# Side-chain swaps in an antibody against ribosomal protein L38

The target is L38, a protein of the large (60S) ribosomal subunit of flowering plants. Its site combines two helical stretches, bearing both basic and hydrophobic side chains, with a loop-rich tail.

Target sequence: MPKQIHEIKDFLLTARRKDARSVRIKRTKDAVKFKVRCSKYLYTLCVFDADKANKLKQSLPPGPCLHFIHLFHY

Starting antibody Fv: VH: QVQLVQSGAEVKKPGSSVKVSCKSSGGEIYFYVISWVRQAPGQGLDWMGGIKPVRGVTAYAQKFQGRVTISADIFSNTAYMELNSLTSEDTAVYFCARSLSPKHRPALAVWGQGTTVTVSS VL: QSALTQPPAVSGTPGQRVTISCSGSDSNIGSSNVNWYQQFPGTAPKLLIYSNNKRPSVVPDRFSGSKSGTSASLAISGLQSEDEAEYYCAAVDQSLNELVFGGGTQLTVL

Folding the sequences together gives this model.
Amino acid sequence: MPKQIHEIKDFLLTARRKDARSVRIKRTKDAVKFKVRCSKYLYTLCVFDADKANKLKQSLPPGPCLHFIHLFHY
Amino acid sequence: QVQLVQSGAEVKKPGSSVKVSCKSSGGEIYFYVISWVRQAPGQGLDWMGGIKPVRGVTAYAQKFQGRVTISADIFSNTAYMELNSLTSEDTAVYFCARSLSPKHRPALAVWGQGTTVTVSS
Amino acid sequence: QSALTQPPAVSGTPGQRVTISCSGSDSNIGSSNVNWYQQFPGTAPKLLIYSNNKRPSVVPDRFSGSKSGTSASLAISGLQSEDEAEYYCAAVDQSLNELVFGGGTQLTVL
């Protein structure tokens, strides 16, 4: 079931949850959508600022949530 | 313009703990790695550990493992370093530093002013 | 013992070119990018070189870096009196999962 998240900081808290499974990124004409799949819901953040979207993509790449993220590597 | 402003100097007794804060202005910390680096008087730079606030991932230098705790509050845009069981050998200036970019994580581009911690009886 | 070895001191005269060496191992410089920092007494370090040979925009082009094998080098051309400072190399050590610094090199401008 999809749910909207409106703030980057709240999305990051959701992506840090133990039940967060994967991150997907979808580019649309006006925004970049970041989606984190949790047990019950798919949480979606829309980022309209291109600079913030690029920085977030670099810090939170798509794929399985983040089993072996070393400090300096993914 | 991004700045990191650290909490003020501390004088501590052996066996106690210290917690240094590092507040970012002009930019968000959650995109970056925040590292803590210390420098004893007349000595070189010594990496203590760091945090990637996006996932709350931490790493610590083995020298400090078990004594240091690094954390970040993305809502207050502040990172913290707590060092326990202080000895006189922990007398140093403690710096926080932010990575250059979300990709260049080990490159420490923005530095706090440093916090002097003096440990004496 | 630093994981990265630098000479303790180097010196030069204004206008000369000096180099500062940084020697490591396969687990750090051999497998990771090298960064360089400049530090004046009583101040925080400043990022001088990143990704072996790249400069932040505020750093003059007379500062350059290079890496070969398990060693790195910082070169300063057109040496100026304000270049008198302590210089550190740094790299991630992949086996330790730590950021490691060299012991530092004091540059004196005569």

Antibody residues are marked HC (heavy chain) or LC (light chain), and unmarked residues belong to the target. Numbering is sequential along each chain. All structures and outcomes here are a model's predictions, unverified by measurement. Each mutant is built on, and compared with, the running best, initially the starting design.

## HC Y30→F/Y32→L/V54→I/R55→K

Does predicted binding get worse or better with HC Y30→F/Y32→L/V54→I/R55→K? Worse, most likely.

In the running best, HC Y30 lies against I8, K9 and L12, and HC V54 against L12, S59 and L60. HC Y32 hydrogen-bonds to K55, and HC R55 to the A15 backbone. Leucine cannot reproduce tyrosine's bond, but the mutant cannot be placed reliably, so the cause stays open.

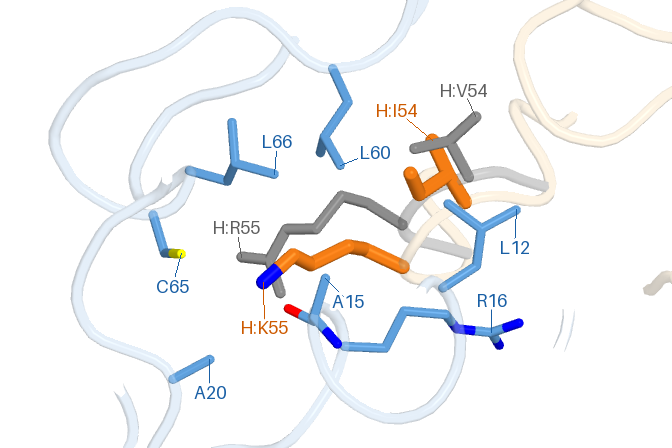
HC R55→K/V54→I overlaid on the earlier pose near L12, A15 and R16, with old side chains gray, new ones orange and target residues blue. These views use one predicted model apiece and draw its polar contacts as dashes; only those that persist from model to model count as bonds in the text.

## HC P102→L

Is modelled binding preserved, improved or reduced following HC P102→L? Reduced.

This CDR-H3 proline rests against K55, Q58 and S59, whereas the leucine mutant has no dependable pose. As a lone swap, it suggests that proline's compact ring or backbone constraint suits this helix.

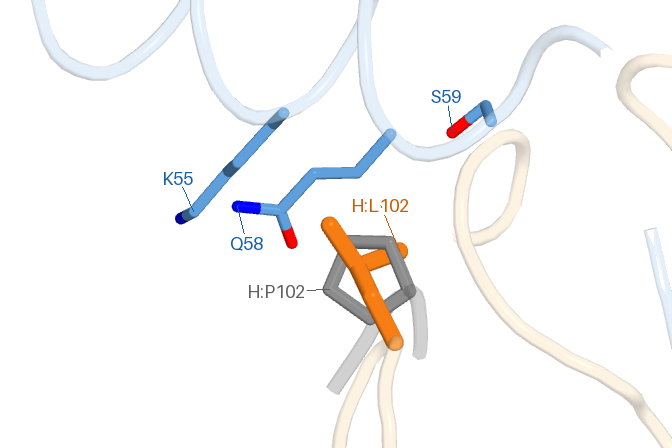
HC P102→L beside K55, Q58 and S59.

## HC F31→Y/I51→V/P53→H/P102→R

Does HC F31→Y/I51→V/P53→H/P102→R improve predicted recognition of the target? No, recognition worsens.

HC F31 sits against K52, K55 and L56, HC I51 grazes L71, and the HC P53 backbone bonds to R16. The new contacts are uncertain. Losing two prolines may loosen the loops, and HC R102 could put positive charge near K55.

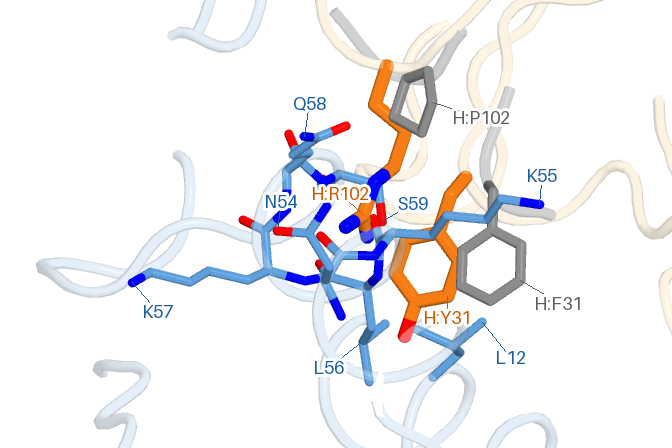
HC F31→Y/P102→R overlaid on the earlier pose near K55, L56 and Q58.

## HC Y30→W/V54→P

Is binding expected to get worse or better with HC Y30→W/V54→P? Worse, most likely.

Both original residues touch L12, and the model cannot settle on a replacement arrangement. Tryptophan may crowd that helix, or proline may distort CDR-H2.

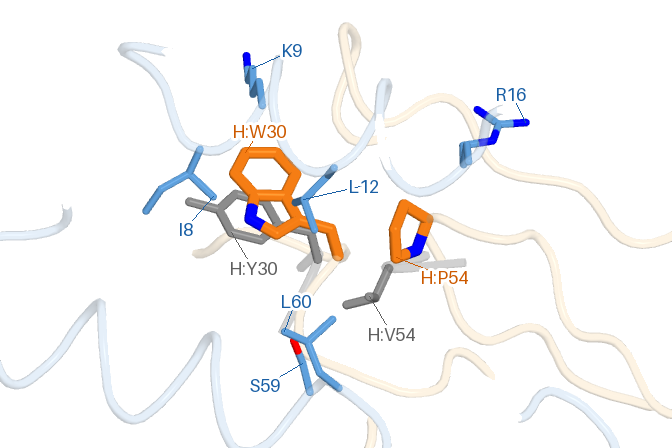
HC Y30→W/V54→P near I8, K9, L12 and L60.

## HC F31→H/I51→V/V54→Y and LC V92→I

What happens to modelled binding following HC F31→H/I51→V/V54→Y and LC V92→I? It is reduced.

No trustworthy pose emerges. Histidine offers L56 a more polar ring, while the swaps at HC V54 and LC V92 add bulk where valines meet L12 and F72, respectively. Any of these might contribute.

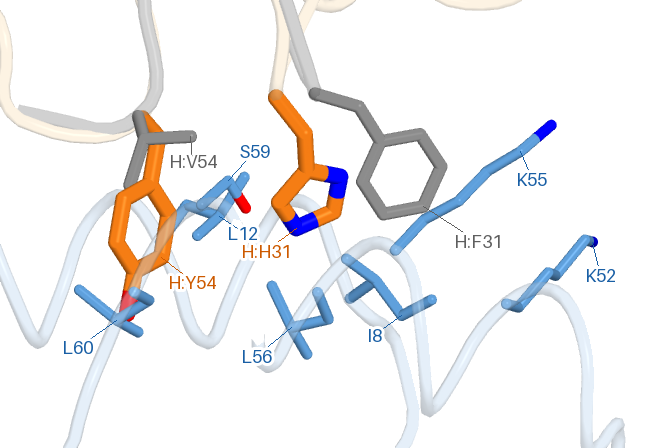
HC V54→Y/F31→H overlaid on the earlier pose near L12, K55, L56 and L60.

## HC V33→T and LC Q94→Y

Do HC V33→T and LC Q94→Y improve predicted recognition? No, it worsens.

HC V33 contacts L71, and LC Q94 hydrogen-bonds to H73. Threonine brings a hydroxyl to a greasy contact and tyrosine may not recreate the bond, though the mutant's placement is too uncertain to check.

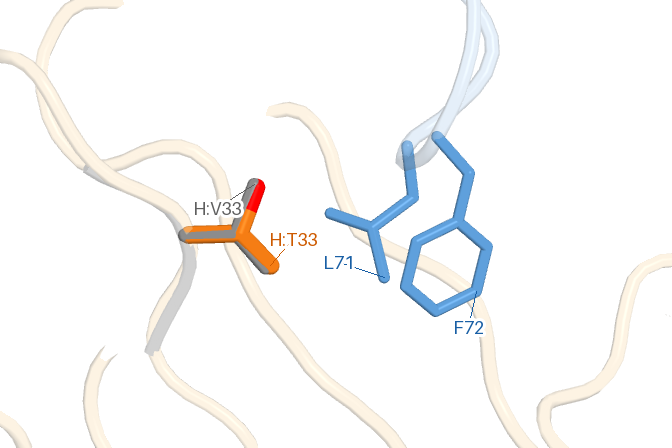
HC V33→T overlaid on the earlier pose beside L71 and F72.

## HC Y32→N/G50→L/I51→T/G56→S

Does predicted binding get worse or better with HC Y32→N/G50→L/I51→T/G56→S? Worse, most likely.

HC G50 and HC I51 only brush L71, as HC G56 does R16. Leucine might lack room, and asparagine might fall short of K55, which HC Y32 reaches. Without a reliable pose, both remain guesses.

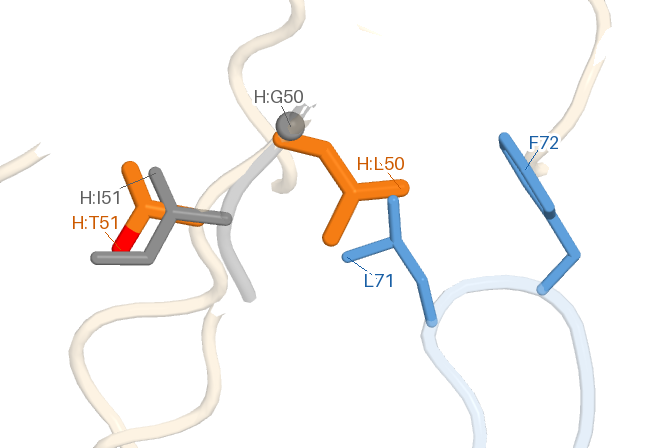
HC G50→L/I51→T overlaid on the earlier pose near L71 and F72.

## HC R55→D/G56→Y/P106→V and LC L99→V

Is modelled binding preserved following HC R55→D/G56→Y/P106→V and LC L99→V? No, it is reduced.

Aspartate cannot donate a hydrogen bond to the A15 backbone as arginine does. HC P106 and LC L99 both contact F72, so two parts of the interface change together, and the resulting complex is poorly defined.

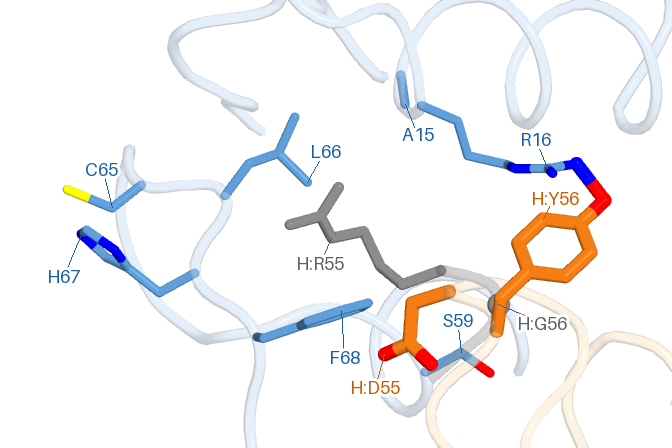
HC R55→D/G56→Y near A15, R16, L66 and F68.

## HC V57→K/S99→P and LC N33→D/L96→R

Do HC V57→K/S99→P and LC N33→D/L96→R improve predicted recognition? No, it is about the same.

HC V57 leans on I69, while the lysine hydrogen-bonds to the F68 backbone. The other swapped positions make no lasting target contact before or after. Elsewhere, LC N97 gains H70, but the HC E28 salt bridge to K9, the HC F31 contact with K52 and the HC Y32 bond to K55 disappear. Gains and losses may cancel, and the starting design remains the running best.

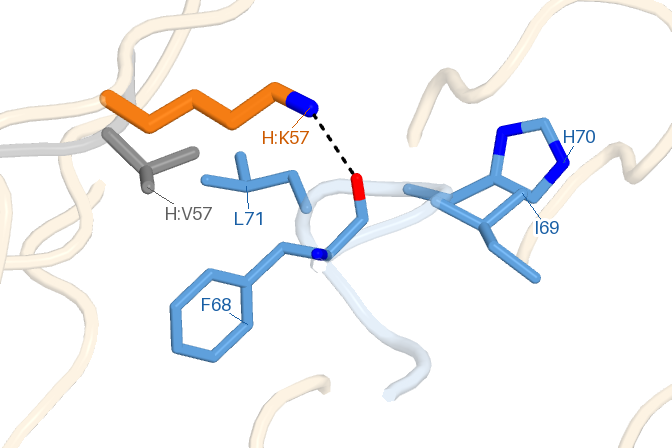
HC V57→K beside F68, I69, H70 and L71.

## HC E28→G/F31→W/V54→F/A59→V

Is binding expected to get worse or better with HC E28→G/F31→W/V54→F/A59→V? Worse, most likely.

Glycine removes the acid that pairs with K9. The other swaps enlarge residues already touching the target, including HC A59 against L71. Crowding is plausible, but the model offers no firm pose to show it.

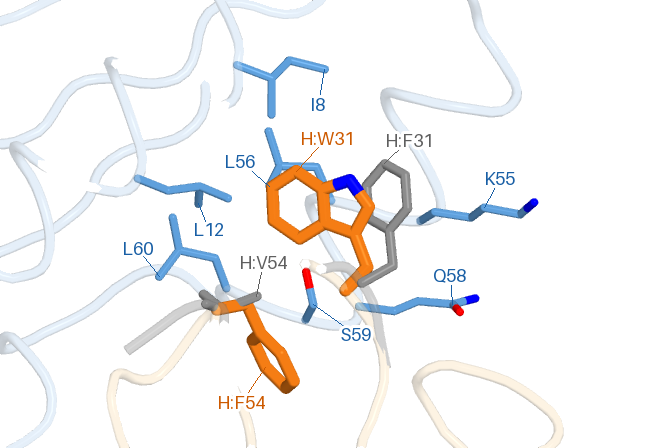
HC F31→W/V54→F overlaid on the earlier pose near L12, K55, L56 and L60.

## HC Y32→H/P53→Y/R55→Y/A59→G

Is modelled binding preserved, improved or reduced following HC Y32→H/P53→Y/R55→Y/A59→G? Reduced.

These swaps alter residues bonded to K55, R16 and A15, and remove the methyl group that meets L71. What replaces those contacts is unresolved, and no single swap can be blamed.

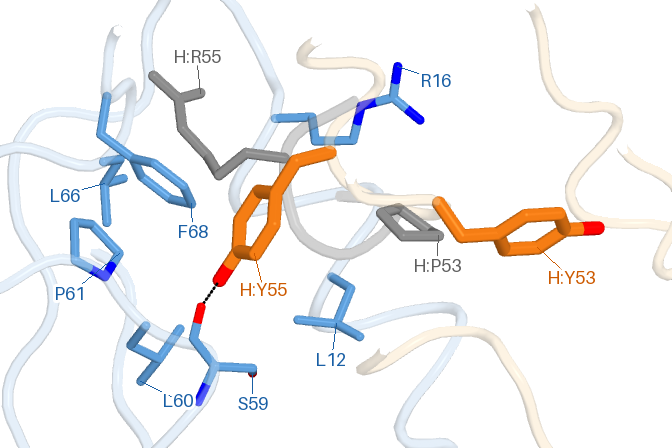
HC R55→Y/P53→Y near R16, P61, L66 and F68.

## HC Y30→F/Y32→F/K103→P/R105→S

Does HC Y30→F/Y32→F/K103→P/R105→S improve predicted recognition? No, recognition worsens.

HC F32 lacks a hydroxyl for K55. In CDR-H3, HC K103 touches Q58, while HC R105 bonds to the Q58 backbone and lies against F72. Shorter residues may not reach these partners, although the mutant's position is unclear.

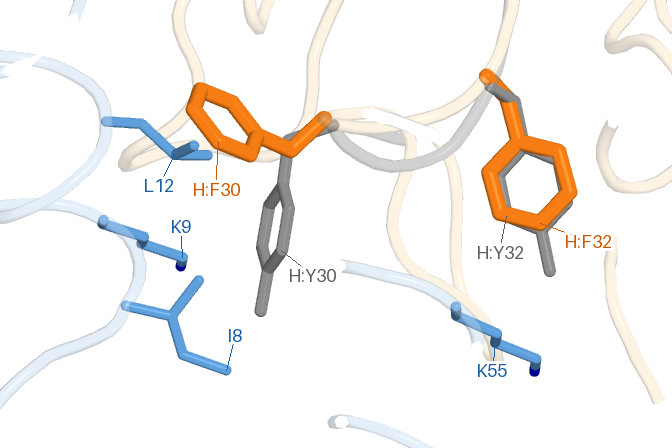
HC Y30→F/Y32→F overlaid on the earlier pose near I8, K9, L12 and K55.

## HC F31→L/G56→P

Does predicted binding get worse or better with HC F31→L/G56→P? Worse, most likely.

Leucine may cover K52, K55 and L56 less well than a flat ring, and proline restricts the backbone near R16. The model finds no convincing pose to distinguish these explanations.

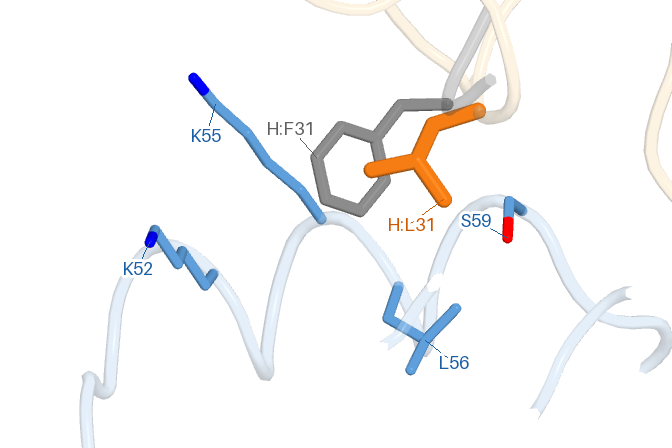
HC F31→L beside K52, K55, L56 and S59.

## HC K52→G

Is modelled binding preserved, improved or reduced following HC K52→G? Improved.

The lysine hydrogen-bonds to the H70 and H73 backbones and presses on L71, which glycine only skims. HC E28 also loses its salt bridge to K9, HC F31 loses K52, and HC P53 loses its backbone bond to R16.

In exchange, HC F31 reaches I8, HC P53 meets S59, and HC R105 bonds to the S59 backbone. Removing a long, charged side chain may let the loops settle more comfortably, so a residue with good contacts can still be worth replacing. This mutant becomes the running best.

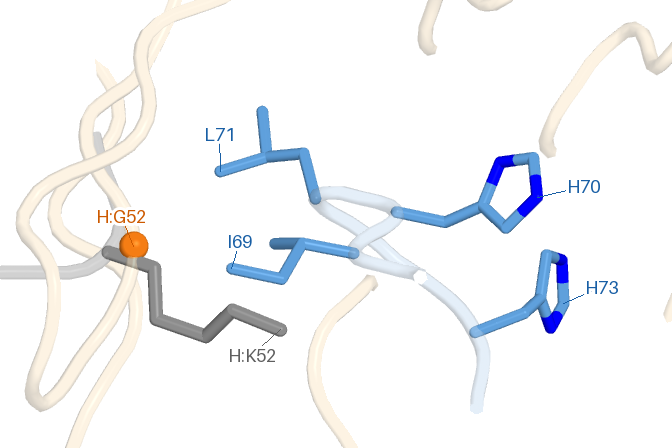
HC K52→G beside I69, H70, L71 and H73.

## HC G56→I/V57→K and LC N97→D/L99→N

Do HC G56→I/V57→K and LC N97→D/L99→N improve predicted recognition? Yes, recognition improves.

Where glycine only grazes R16, HC I56 gives I69 and L71 a hydrophobic partner. HC K57 keeps valine's contact with I69, adds F68 and pairs backbone to backbone with I69. LC D97 lightly touches H70, L71 and F72, where asparagine has no steady contact, and LC N99 retains F72.

Meanwhile, HC F31 gains S59. HC V54 shifts from S59 and L60 to A15 and R16, losing a backbone bond to R16. Fuller coverage of the tail may explain the gain, but no swap is isolated. All four carry forward.

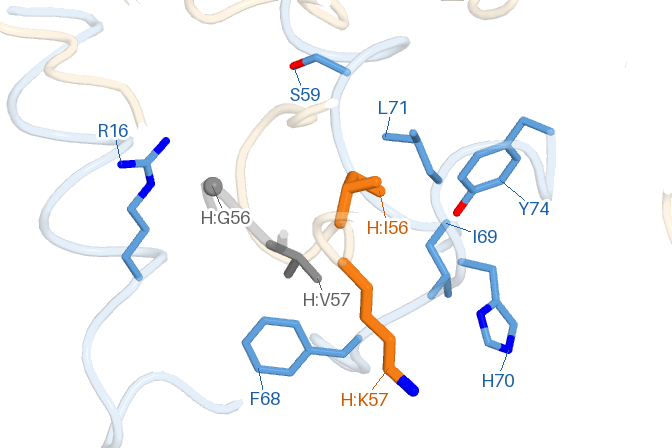
HC V57→K/G56→I near F68, I69, H70 and L71.

## HC Y30→E and LC N28→D

Is binding expected to get worse or better with HC Y30→E and LC N28→D? Better, most likely.

HC E30 keeps tyrosine's contacts with K9 and L12 but gives up I8. LC position 28 has no steady target contact in either form. Elsewhere, HC E28 forms a salt bridge with K55, the backbone of framework HC I74 bonds to K9, and HC K103 touches Q58. Added negative charge may suit this basic target, though HC E30 itself shows no salt bridge. Both swaps are kept.

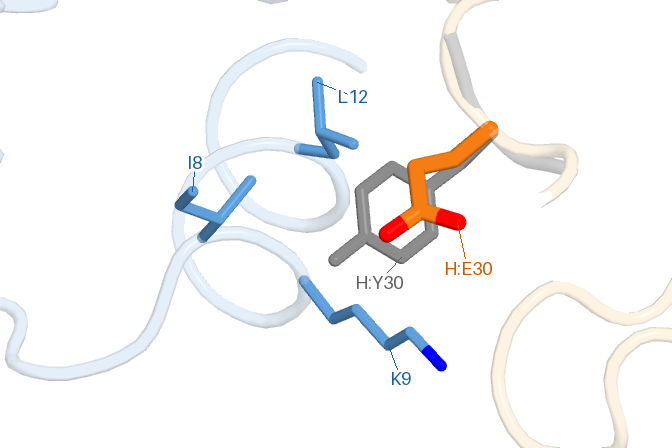
HC Y30→E beside I8, K9 and L12.

## What the target wants from a binder

The overall best carries HC Y30→E/K52→G/G56→I/V57→K and LC N28→D/N97→D/L99→N. It is predicted to bind far better than the start, with moderate confidence in the interface.

Final sequence: VH: QVQLVQSGAEVKKPGSSVKVSCKSSGGEIEFYVISWVRQAPGQGLDWMGGIGPVRIKTAYAQKFQGRVTISADIFSNTAYMELNSLTSEDTAVYFCARSLSPKHRPALAVWGQGTTVTVSS VL: QSALTQPPAVSGTPGQRVTISCSGSDSDIGSSNVNWYQQFPGTAPKLLIYSNNKRPSVVPDRFSGSKSGTSASLAISGLQSEDEAEYYCAAVDQSLDENVFGGGTQLTVL

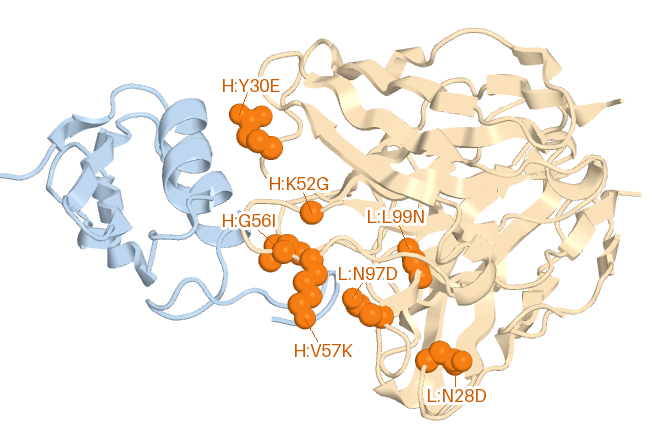
The final complex, with the target pale blue, the antibody pale orange and side chains that differ from the start as orange spheres.

On the helices, the predictions favor acidic residues beside hydrophobic ones. HC E28 and HC Y32 bond to K55, and HC E30 lies by K9. HC F31 covers I8 and L56, HC V54 and HC I74 meet L12, and HC F75 meets L13. Compact HC P102 rests on K55 and Q58.

In the target's loops, they favor nonpolar cover and backbone hydrogen bonds. HC V33, HC W47, HC I56 and HC A59 surround L71, while HC R105, HC P106, LC V92 and LC N99 contact F72. HC R55 bonds to the backbones of A15, R17, A20 and L66, HC K57 pairs with I69, and LC D97 bonds to the L71 and F72 backbones.

The clearest things to avoid, each tested alone, are lysine rather than glycine at HC 52 and leucine rather than proline at HC 102. The predictions also lean against replacing HC F31, HC Y32, HC V54 or HC R55, although those swaps only ever come in combination.